The surface our binder covers is a patchwork of helices, short strands and loops, with charged side chains lying among greasy ones. It belongs to the target, an EIIA protein of the phosphoenolpyruvate-dependent sugar phosphotransferase system from Lactobacillaceae. The binder is a nanobody.

Here is the target: MTTIDYKNMIQKDCIFLNLKVADRHELFEQVGEKLKRIGYVKDTYVDALNEREAEFPTGLMTKYLPISLPHVDSVNVNRAFIAVVKNDKPIHMLQMGSNEDMQCEYFFFLGITDSSHQVILLQKFMQLLRDKSFVDRLICINNVDDMFEFMQEKFN

And here is the starting nanobody: QVQLVESGGGLVQAGGSLRLSCAASGSDSPLNSMGWYRQAPGKQREVVATSNIRGITDYADSVKGRFTISRDNDKNTVDLQMNNLKPEDTADYYCRAAKLGEGFQPLRYWGQGTQVTVSS

Backbone model:
Amino acid sequence: MTTIDYKNMIQKDCIFLNLKVADRHELFEQVGEKLKRIGYVKDTYVDALNEREAEFPTGLMTKYLPISLPHVDSVNVNRAFIAVVKNDKPIHMLQMGSNEDMQCEYFFFLGITDSSHQVILLQKFMQLLRDKSFVDRLICINNVDDMFEFMQEKFN
Amino acid sequence: QVQLVESGGGLVQAGGSLRLSCAASGSDSPLNSMGWYRQAPGKQREVVATSNIRGITDYADSVKGRFTISRDNDKNTVDLQMNNLKPEDTADYYCRAAKLGEGFQPLRYWGQGTQVTVSS
């Protein structure tokens, strides 16, 4: 049984609800710089994000909300995290597996320090996104404190 | 068992053109990504261009407008047309392919590389 410490992965300083980027490269640059500045990721992180996403897109086009789950190999990460990111407008991303086009304004950047956690995190997000009540509450939250408490509640 | 075979490298004068080609064999499922990386002496390997199975491309800033990647999904080939070559494009160029295996694990494959030398 895998024990992911969600309490420590979800932190207020990893919640960015007011981004204004035009595309994926700007998104990765701005979020990566914020995460580097607070010590969560290494200098290699942004380049690794761009490489990984180009090869294996992380978009999930679900019934209620499209999201993306950018993540990289653990060598690029100092501390585990789930960063919650909301852009002011949808930007172009690609769907996991199919590589079909999608538009997305919610992003959950996954800081993985133990490679065995990757599948479990992806499965958790797919489970949550199938729950309409989760999505309805998520999209109504517009401040860091409320988002922090909501995420802590839903990930336990 | 995926094998990648590159061709088309060589010596070219600055301002010239080369076309690299890569053929993939041995895959029992579609390749999610095919592309080109390069490594200059003493430097880290860097991405040059990628193409996904739908033909969506991504380029390094240093080659935009000069290089064009194209992919043939039926033949499992990826080509790199390199125009207006500069001495800083001198490197070993590597074909790379990637697909997701069981359990969403990445599987990545590399060719042996082909040398490109751009002389002034």
């Amino acid at each position: 049984m895998t024990t992911i410490d969600y309490k420590n992965m979800i932190q207020k300083d990893c919640i960015f609800l007011n981004l204004k980027v035009a595309d994926r490269h700007e998104l990765f640059e701005q979020v990566g710089e914020k995460l580097k500045r607070i010590g969560y990721v290494k200098d290699t992180y942004v380049d690794a994000l761009n490489e990984r996403e180009a090869e294996f897109p992380t978009g999930l086009m679900t019934k209620y909300l499209p999201i993306s789950l950018p993540h990289v190999d653990s060598v690029n990460v100092n501390r585990a995290f789930i960063a919650v990111v909301k852009n002011d407008k949808p930007i172009h991303m690609l769907q996991m597996g199919s590589n079909e086009d999608m538009q997305c304004e919610y992003f959950f950047f996954l800081g993985i320090t133990d490679s065995s956690h990757q599948v479990i995190l992806l499965q958790k997000f797919m489970q949550l996104l199938r729950d309409k009540s989760f999505v309805d509450r998520l999209i109504c939250i517009n401040n860091v404190d409320d988002m922090f408490e909501f995420m802590q509640e839903k990930f336990n | 068992q995926v094998q990648l075979v590159e061709s088309g490298g060589g010596l070219v004068q600055a301002g010239g053109s080369l076309r690299l080609s890569c053929a993939a064999s041995g895959s029992d499922s579609p390749l999610n990504s095919m592309g080109w990386y390069r490594q200059a002496p003493g430097k880290q390997r860097e991405v040059v261009a990628t193409s996904n199975i739908r033909g969506i491309t991504d380029y390094a800033d240093s080659v935009k407008g000069r290089f064009t990647i194209s992919r043939d999904n039926d033949k499992n080939t990826v080509d790199l047309q390199m125009n207006n070559l500069k001495p800083e494009d001198t490197a070993d160029y590597y074909c790379r392919a990637a697909k997701l295996g069981e359990g969403f694990q990445p599987l990545r494959y590399w060719g042996q590389g082909t040398q490109v030398t751009v002389s002034s």

Every structure and binding change we discuss is a computer prediction, not a laboratory observation. Numbering runs sequentially along each chain, without an antibody scheme. Each step mutates the best design so far, which we call the parent sequence.

## Step 1: D58→E

We begin with D58→E in the binder's CDR2. The starting design has no reliable pose, so we cannot say what the aspartate touches. Predicted binding is much stronger, and E58 joins the parent sequence. It forms a salt bridge with the target's R24, and its extra length probably places the charge more comfortably.

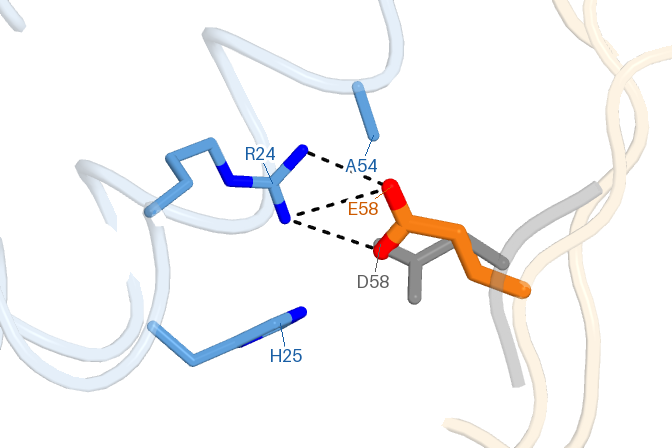
D58→E near target R24, H25 and A54, with the old side chain gray, the new one orange and target residues blue. These views use one predicted model apiece and draw its polar contacts as dashes; the text counts only contacts that most of the models share.

## Step 2: K99→T

In CDR3, K99→T replaces a lysine that only grazes the target's F56. Predicted affinity decreases, so lysine stays. Threonine grazes the same ring, and the contacts leave the loss unexplained.

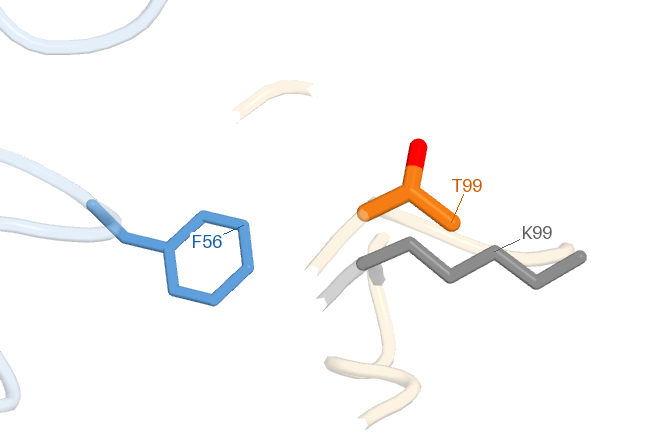
K99→T beside target F56.

## Step 3: N32→D

Now take N32→D in CDR1, where asparagine rests against the target's F56. Predicted binding is essentially unchanged, and we keep the parent sequence. The similarly shaped aspartate rests there too, while binder Q105 gains a hydrogen bond to the target's S115 backbone.

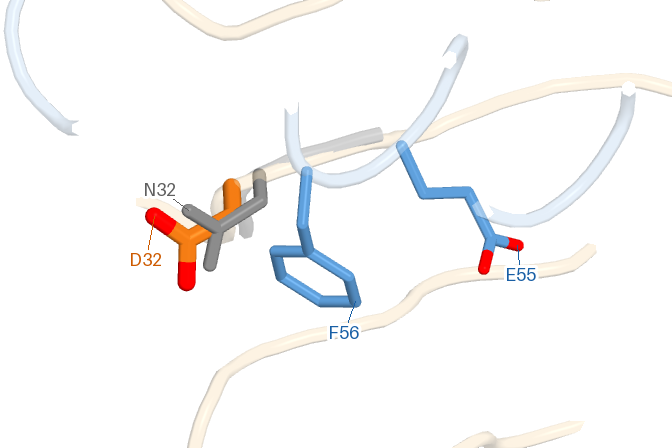
N32→D with target E55 and F56.

## Step 4: R108→K

CDR3's R108 forms salt bridges with the target's E55 and D73, while lying near the like-charged target R52. The mutation R108→K is predicted to diminish binding sharply. No dependable pose remains. Positive charge alone seems insufficient; arginine's broad guanidinium group may be needed to span those acids.

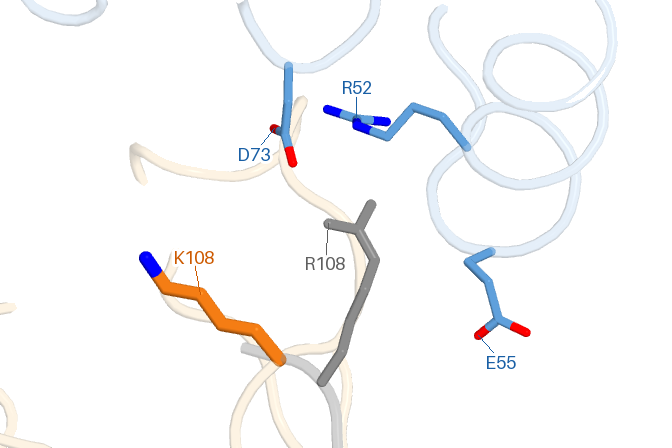
R108→K among target R52, E55 and D73.

## Step 5: R54→V and I56→P

Here CDR2 takes R54→V and I56→P together. The arginine lies against the target's N99 and hydrogen-bonds to its backbone; the isoleucine meets target L94. Predicted binding is far weaker, and the model cannot place the binder with confidence. Valine cannot supply that side-chain bond, and proline may distort the loop, but we cannot apportion the blame.

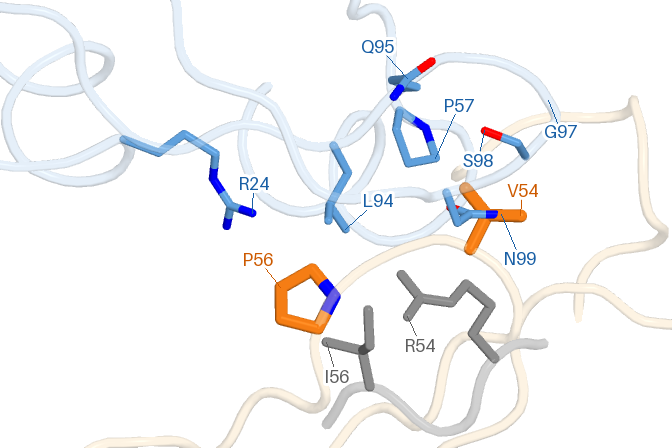
R54→V and I56→P, laid onto the parent's pose, near target L94, G97, S98 and N99.

## Step 6: R108→H

With R108→H, we again replace the arginine paired with target E55 and D73. This is expected to hurt badly. Histidine merely brushes E55, probably being too short and too weakly charged to bridge the acids. The pose shifts: new contacts appear, but binder E58 loses target R24, and binder Y37 loses its hydrogen bond to target E51.

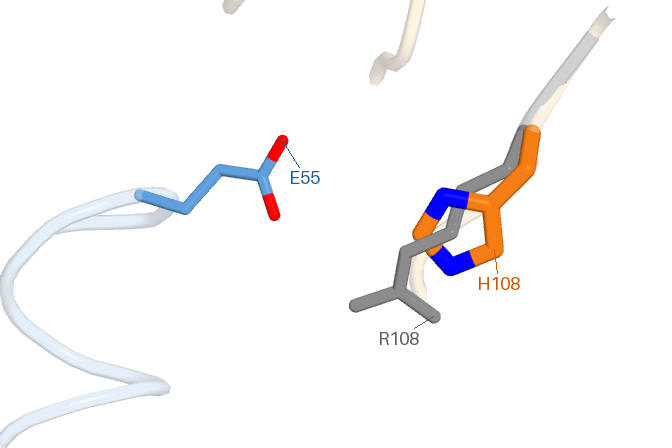
R108→H near target E55, with the old binder laid onto the new pose.

## Step 7: Q105→K and P106→R

Next come Q105→K and P106→R in CDR3. The glutamine lightly touches target S115, and the proline sits against target F56. Predicted affinity decreases steeply. K105 finds no lasting partner. R106 keeps F56 but presses on the target's R52, so repulsion may contribute, though neither mutation is tested alone.

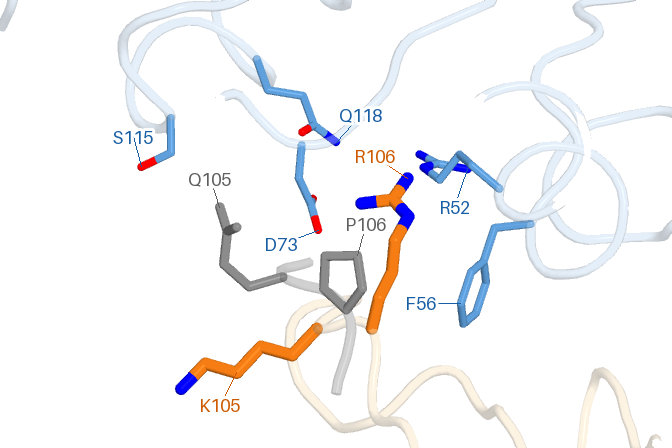
Q105→K and P106→R near target R52, F56 and S115.

## Step 8: I53→K and T57→P

Back in CDR2, we pair I53→K with T57→P. Isoleucine skims target N99, and threonine has no consistent contact. Predicted binding is stronger, and both enter the parent sequence. K53 hydrogen-bonds to the target's G97 backbone and lies along S98 and N99. Binder R54 gains packing against target E100 and a salt bridge with D101. Lysine plausibly suits this acidic edge, while P57, without a steady contact, might stiffen the loop; either could matter.

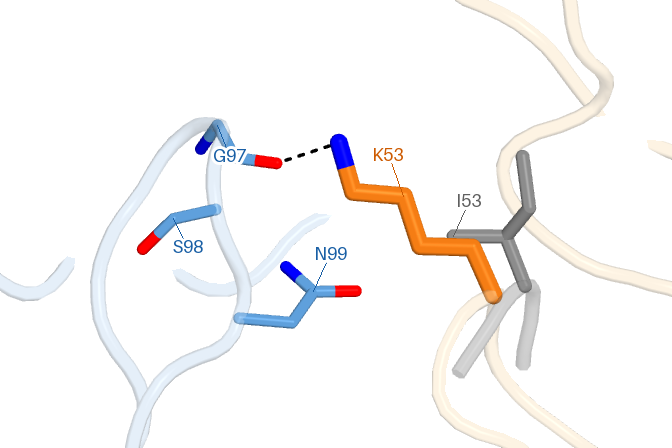
I53→K beside target G97, S98 and N99.

## Step 9: F104→W and R108→Y

Consider F104→W with R108→Y in CDR3. Binder F104 meets target V119 and bonds through its backbone to Q118; R108 pairs with target E55 and D73. The combination is predicted to diminish binding greatly. Tryptophan spreads onto target M96, L122 and M126, but tyrosine only grazes E55 and F56. The lost salt bridges probably outweigh the added packing, though tryptophan's own effect is unknown.

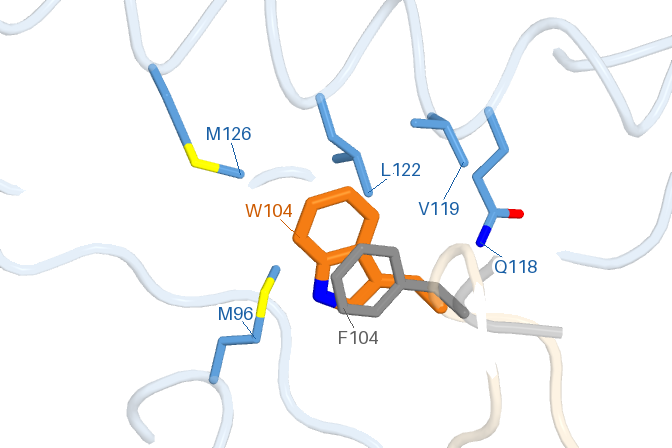
F104→W among target M96, Q118, V119, L122 and M126.

## Step 10: S33→R

CDR1's S33 nestles against the target's E55, and we try S33→R. Predicted binding is much weaker, with no trustworthy pose. Arginine beside glutamate sounds attractive, but there is probably too little room here.

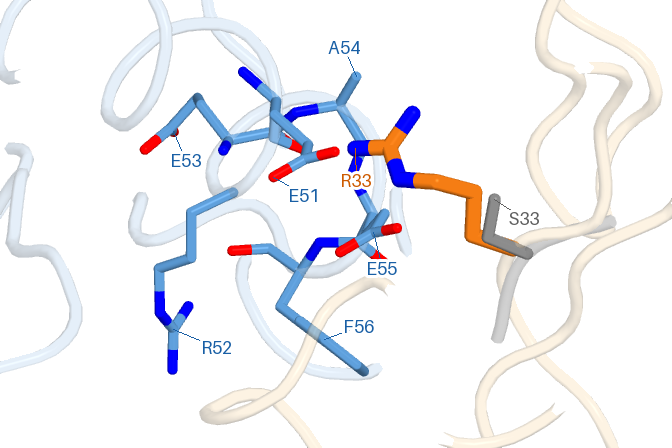
S33→R, laid onto the parent's pose, near target E51, A54, E55 and F56.

## Step 11: S33→L

What about S33→L, at that same contact with target E55? Predicted affinity decreases. Leucine touches target A54 as well as E55, but binder K53 loses target S98 and binder I56 loses target L94. The extra bulk may be nudging CDR2 away.

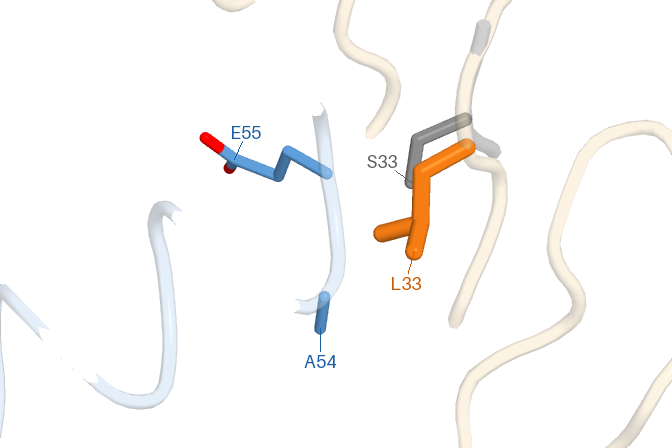
S33→L against target A54 and E55.

## Step 12: K53→I and Q105→L

We now combine K53→I in CDR2 with Q105→L in CDR3. In the current parent sequence, these side chains hydrogen-bond to the target backbone at G97 and S115, respectively. The pair is expected to hurt considerably. I53 hardly reaches target N99, and L105 has no stable contact. Neither hydrocarbon side chain can make a hydrogen bond, a likely shared cost.

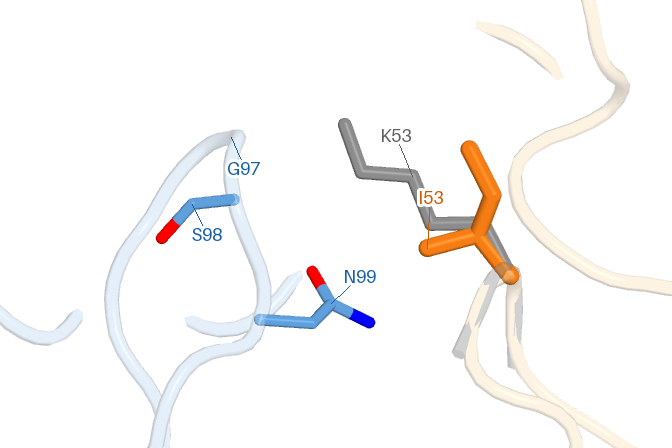
K53→I beside target G97, S98 and N99.

## Step 13: N52→L and Q105→H

This step joins N52→L in CDR2 to Q105→H in CDR3. Asparagine brushes target A54, L94 and N99, while glutamine bonds to the target's S115 backbone. Predicted binding is far weaker. H105 touches S115 without that bond. L52 presses against target E55, P57 and N99, and binder K53, R54 and I56 each lose packing. Crowding, the missing bond or both could be responsible.

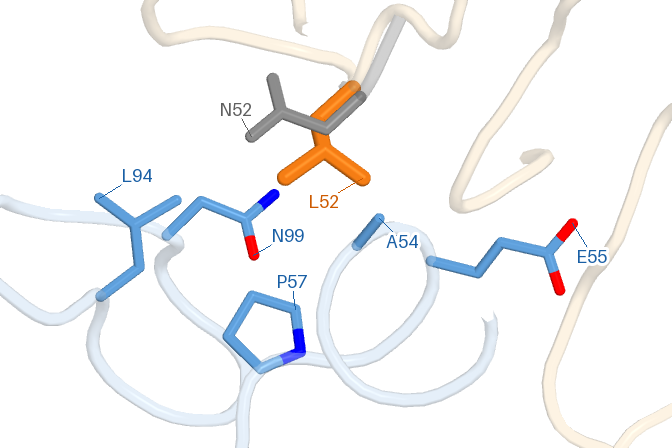
N52→L among target A54, E55, P57, L94 and N99.

## Step 14: E58→Q and G103→P

E58→Q neutralizes the CDR2 partner of target R24, and G103→P replaces a CDR3 glycine that skims target Q118 and V119. Predicted affinity decreases markedly. Q58 only brushes target R24 and A54, and P103 makes no lasting contact, although binder F104 gains hydrophobic neighbors. Losing the salt bridge is a plausible cause, but so is restricting the loop with proline.

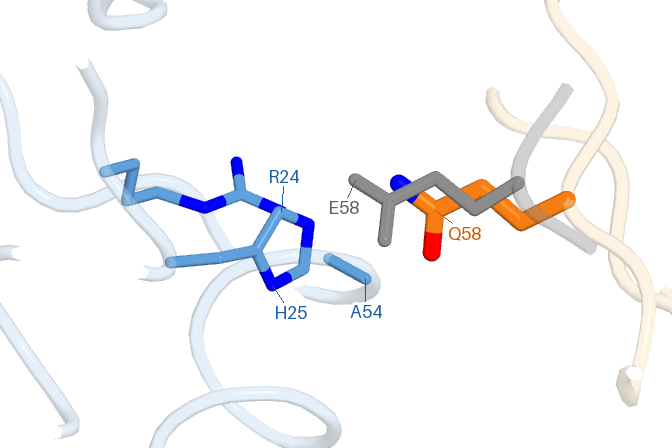
E58→Q near target R24, H25 and A54.

## Step 15: E58→D and L100→F

Here E58→D shortens the acid paired with target R24, while L100→F enlarges a CDR3 residue lying against target F56. Together they are predicted to diminish binding. D58 keeps the salt bridge, hydrogen-bonds to target H25 and touches A54; F100 stays on F56. These contacts do not explain the loss, though it agrees with the earlier preference for glutamate.

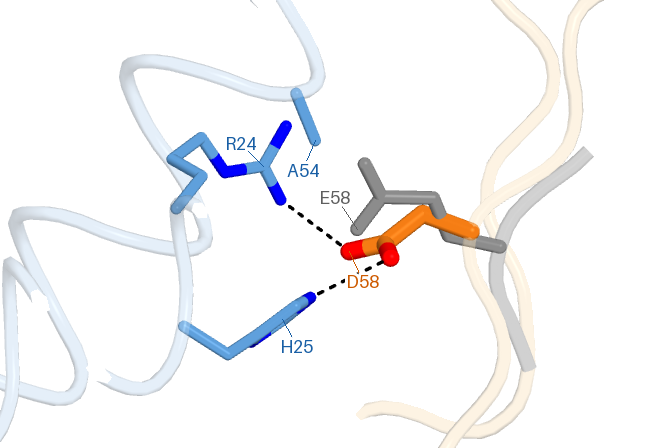
E58→D near target R24, H25 and A54.

## Step 16: N32→D and S33→A

In CDR1 we pair N32→D with S33→A, at residues resting on target F56 and E55, respectively. This is predicted to boost binding, and both join the parent sequence. Those contacts persist. Binder T50 and E58 now pack against target A54, and binder Y37 against target E51, though some packing elsewhere is lost. Perhaps the small alanine allows closer seating. N32→D alone was neutral in an earlier parent, but alanine is never tested by itself.

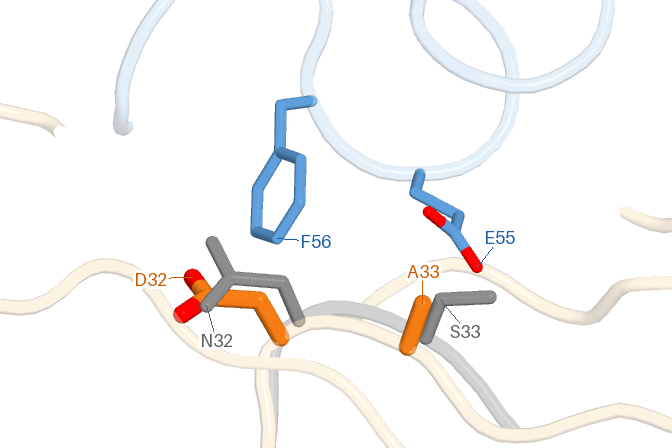
N32→D and S33→A against target E55 and F56.

## Step 17: R96→W and F104→L

Now CDR3 receives R96→W and F104→L. The arginine forms salt bridges with target E51 and E55; the phenylalanine covers target V119 and L122 and bonds through its backbone to Q118. Predicted binding is much weaker. W96 merely rests on E55, L104 retains Q118 and V119 but loses L122, and binder R108 loses target D73. Poorer charge pairing and reduced hydrophobic cover may both count.

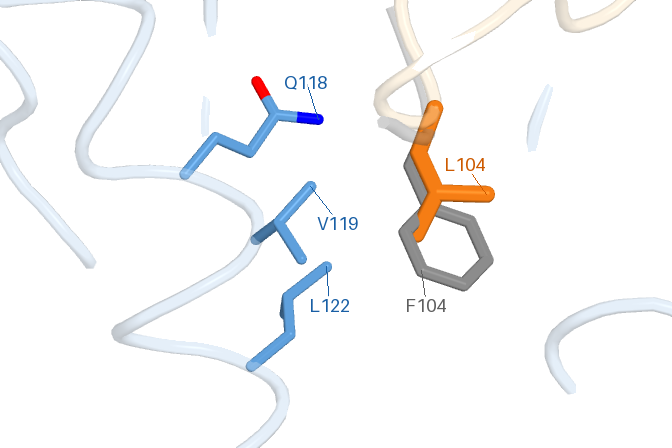
F104→L beside target Q118, V119 and L122.

## Step 18: K53→S and R108→Y

Take K53→S in CDR2 with R108→Y in CDR3. Lysine bonds to the target's G97 backbone and touches N99, while arginine pairs with target E55 and D73. The mutations are expected to hurt severely. Serine hydrogen-bonds to N99 instead, and tyrosine scarcely touches E55. The lost salt bridges are again a likely cause, with serine's share unknown.

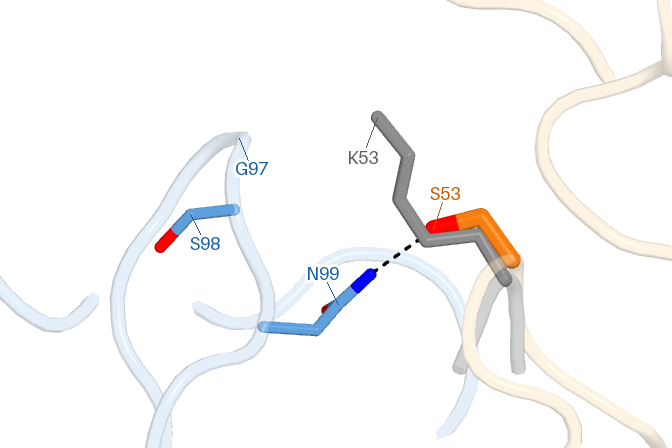
K53→S beside target G97, S98 and N99.

## What this surface asks for

The best design comes from step 16 and carries N32→D, S33→A, I53→K, T57→P and D58→E. Its predicted binding is far stronger than the start's, and its interface is confidently modelled.

Its sequence is: QVQLVESGGGLVQAGGSLRLSCAASGSDSPLDAMGWYRQAPGKQREVVATSNKRGIPEYADSVKGRFTISRDNDKNTVDLQMNNLKPEDTADYYCRAAKLGEGFQPLRYWGQGTQVTVSS

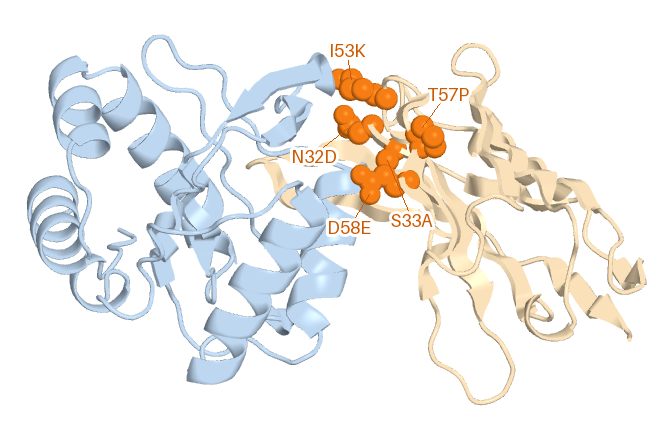
The final complex, with the target pale blue, the binder pale orange and side chains that differ from the start as orange spheres.

Above all, the predictions favor well-placed charges. Binder R108 and R96 serve the target's acidic E51, E55 and D73, with binder Y37 also bonding to E51. The evidence is clearest at 108, where even lysine falls short. At binder position 58, glutamate is the favored partner for target R24.

Along the target's G97 to D101, the predictions favor long, basic hydrogen-bond donors, binder K53 and R54. Binder Q105 supplies another backbone bond, at target S115. For packing, binder D32, A98, L100 and P106 surround target F56, binder I56 meets target L94, and binder F104 covers target V119 and L122. Many of these assignments rest on modelled contacts or paired mutations, so hold them more loosely.

The predictions also favor a small residue at binder position 33. Avoid bulk there, be wary of adding positive charge beside target R52, and do not trade salt bridges or hydrogen bonds for extra packing.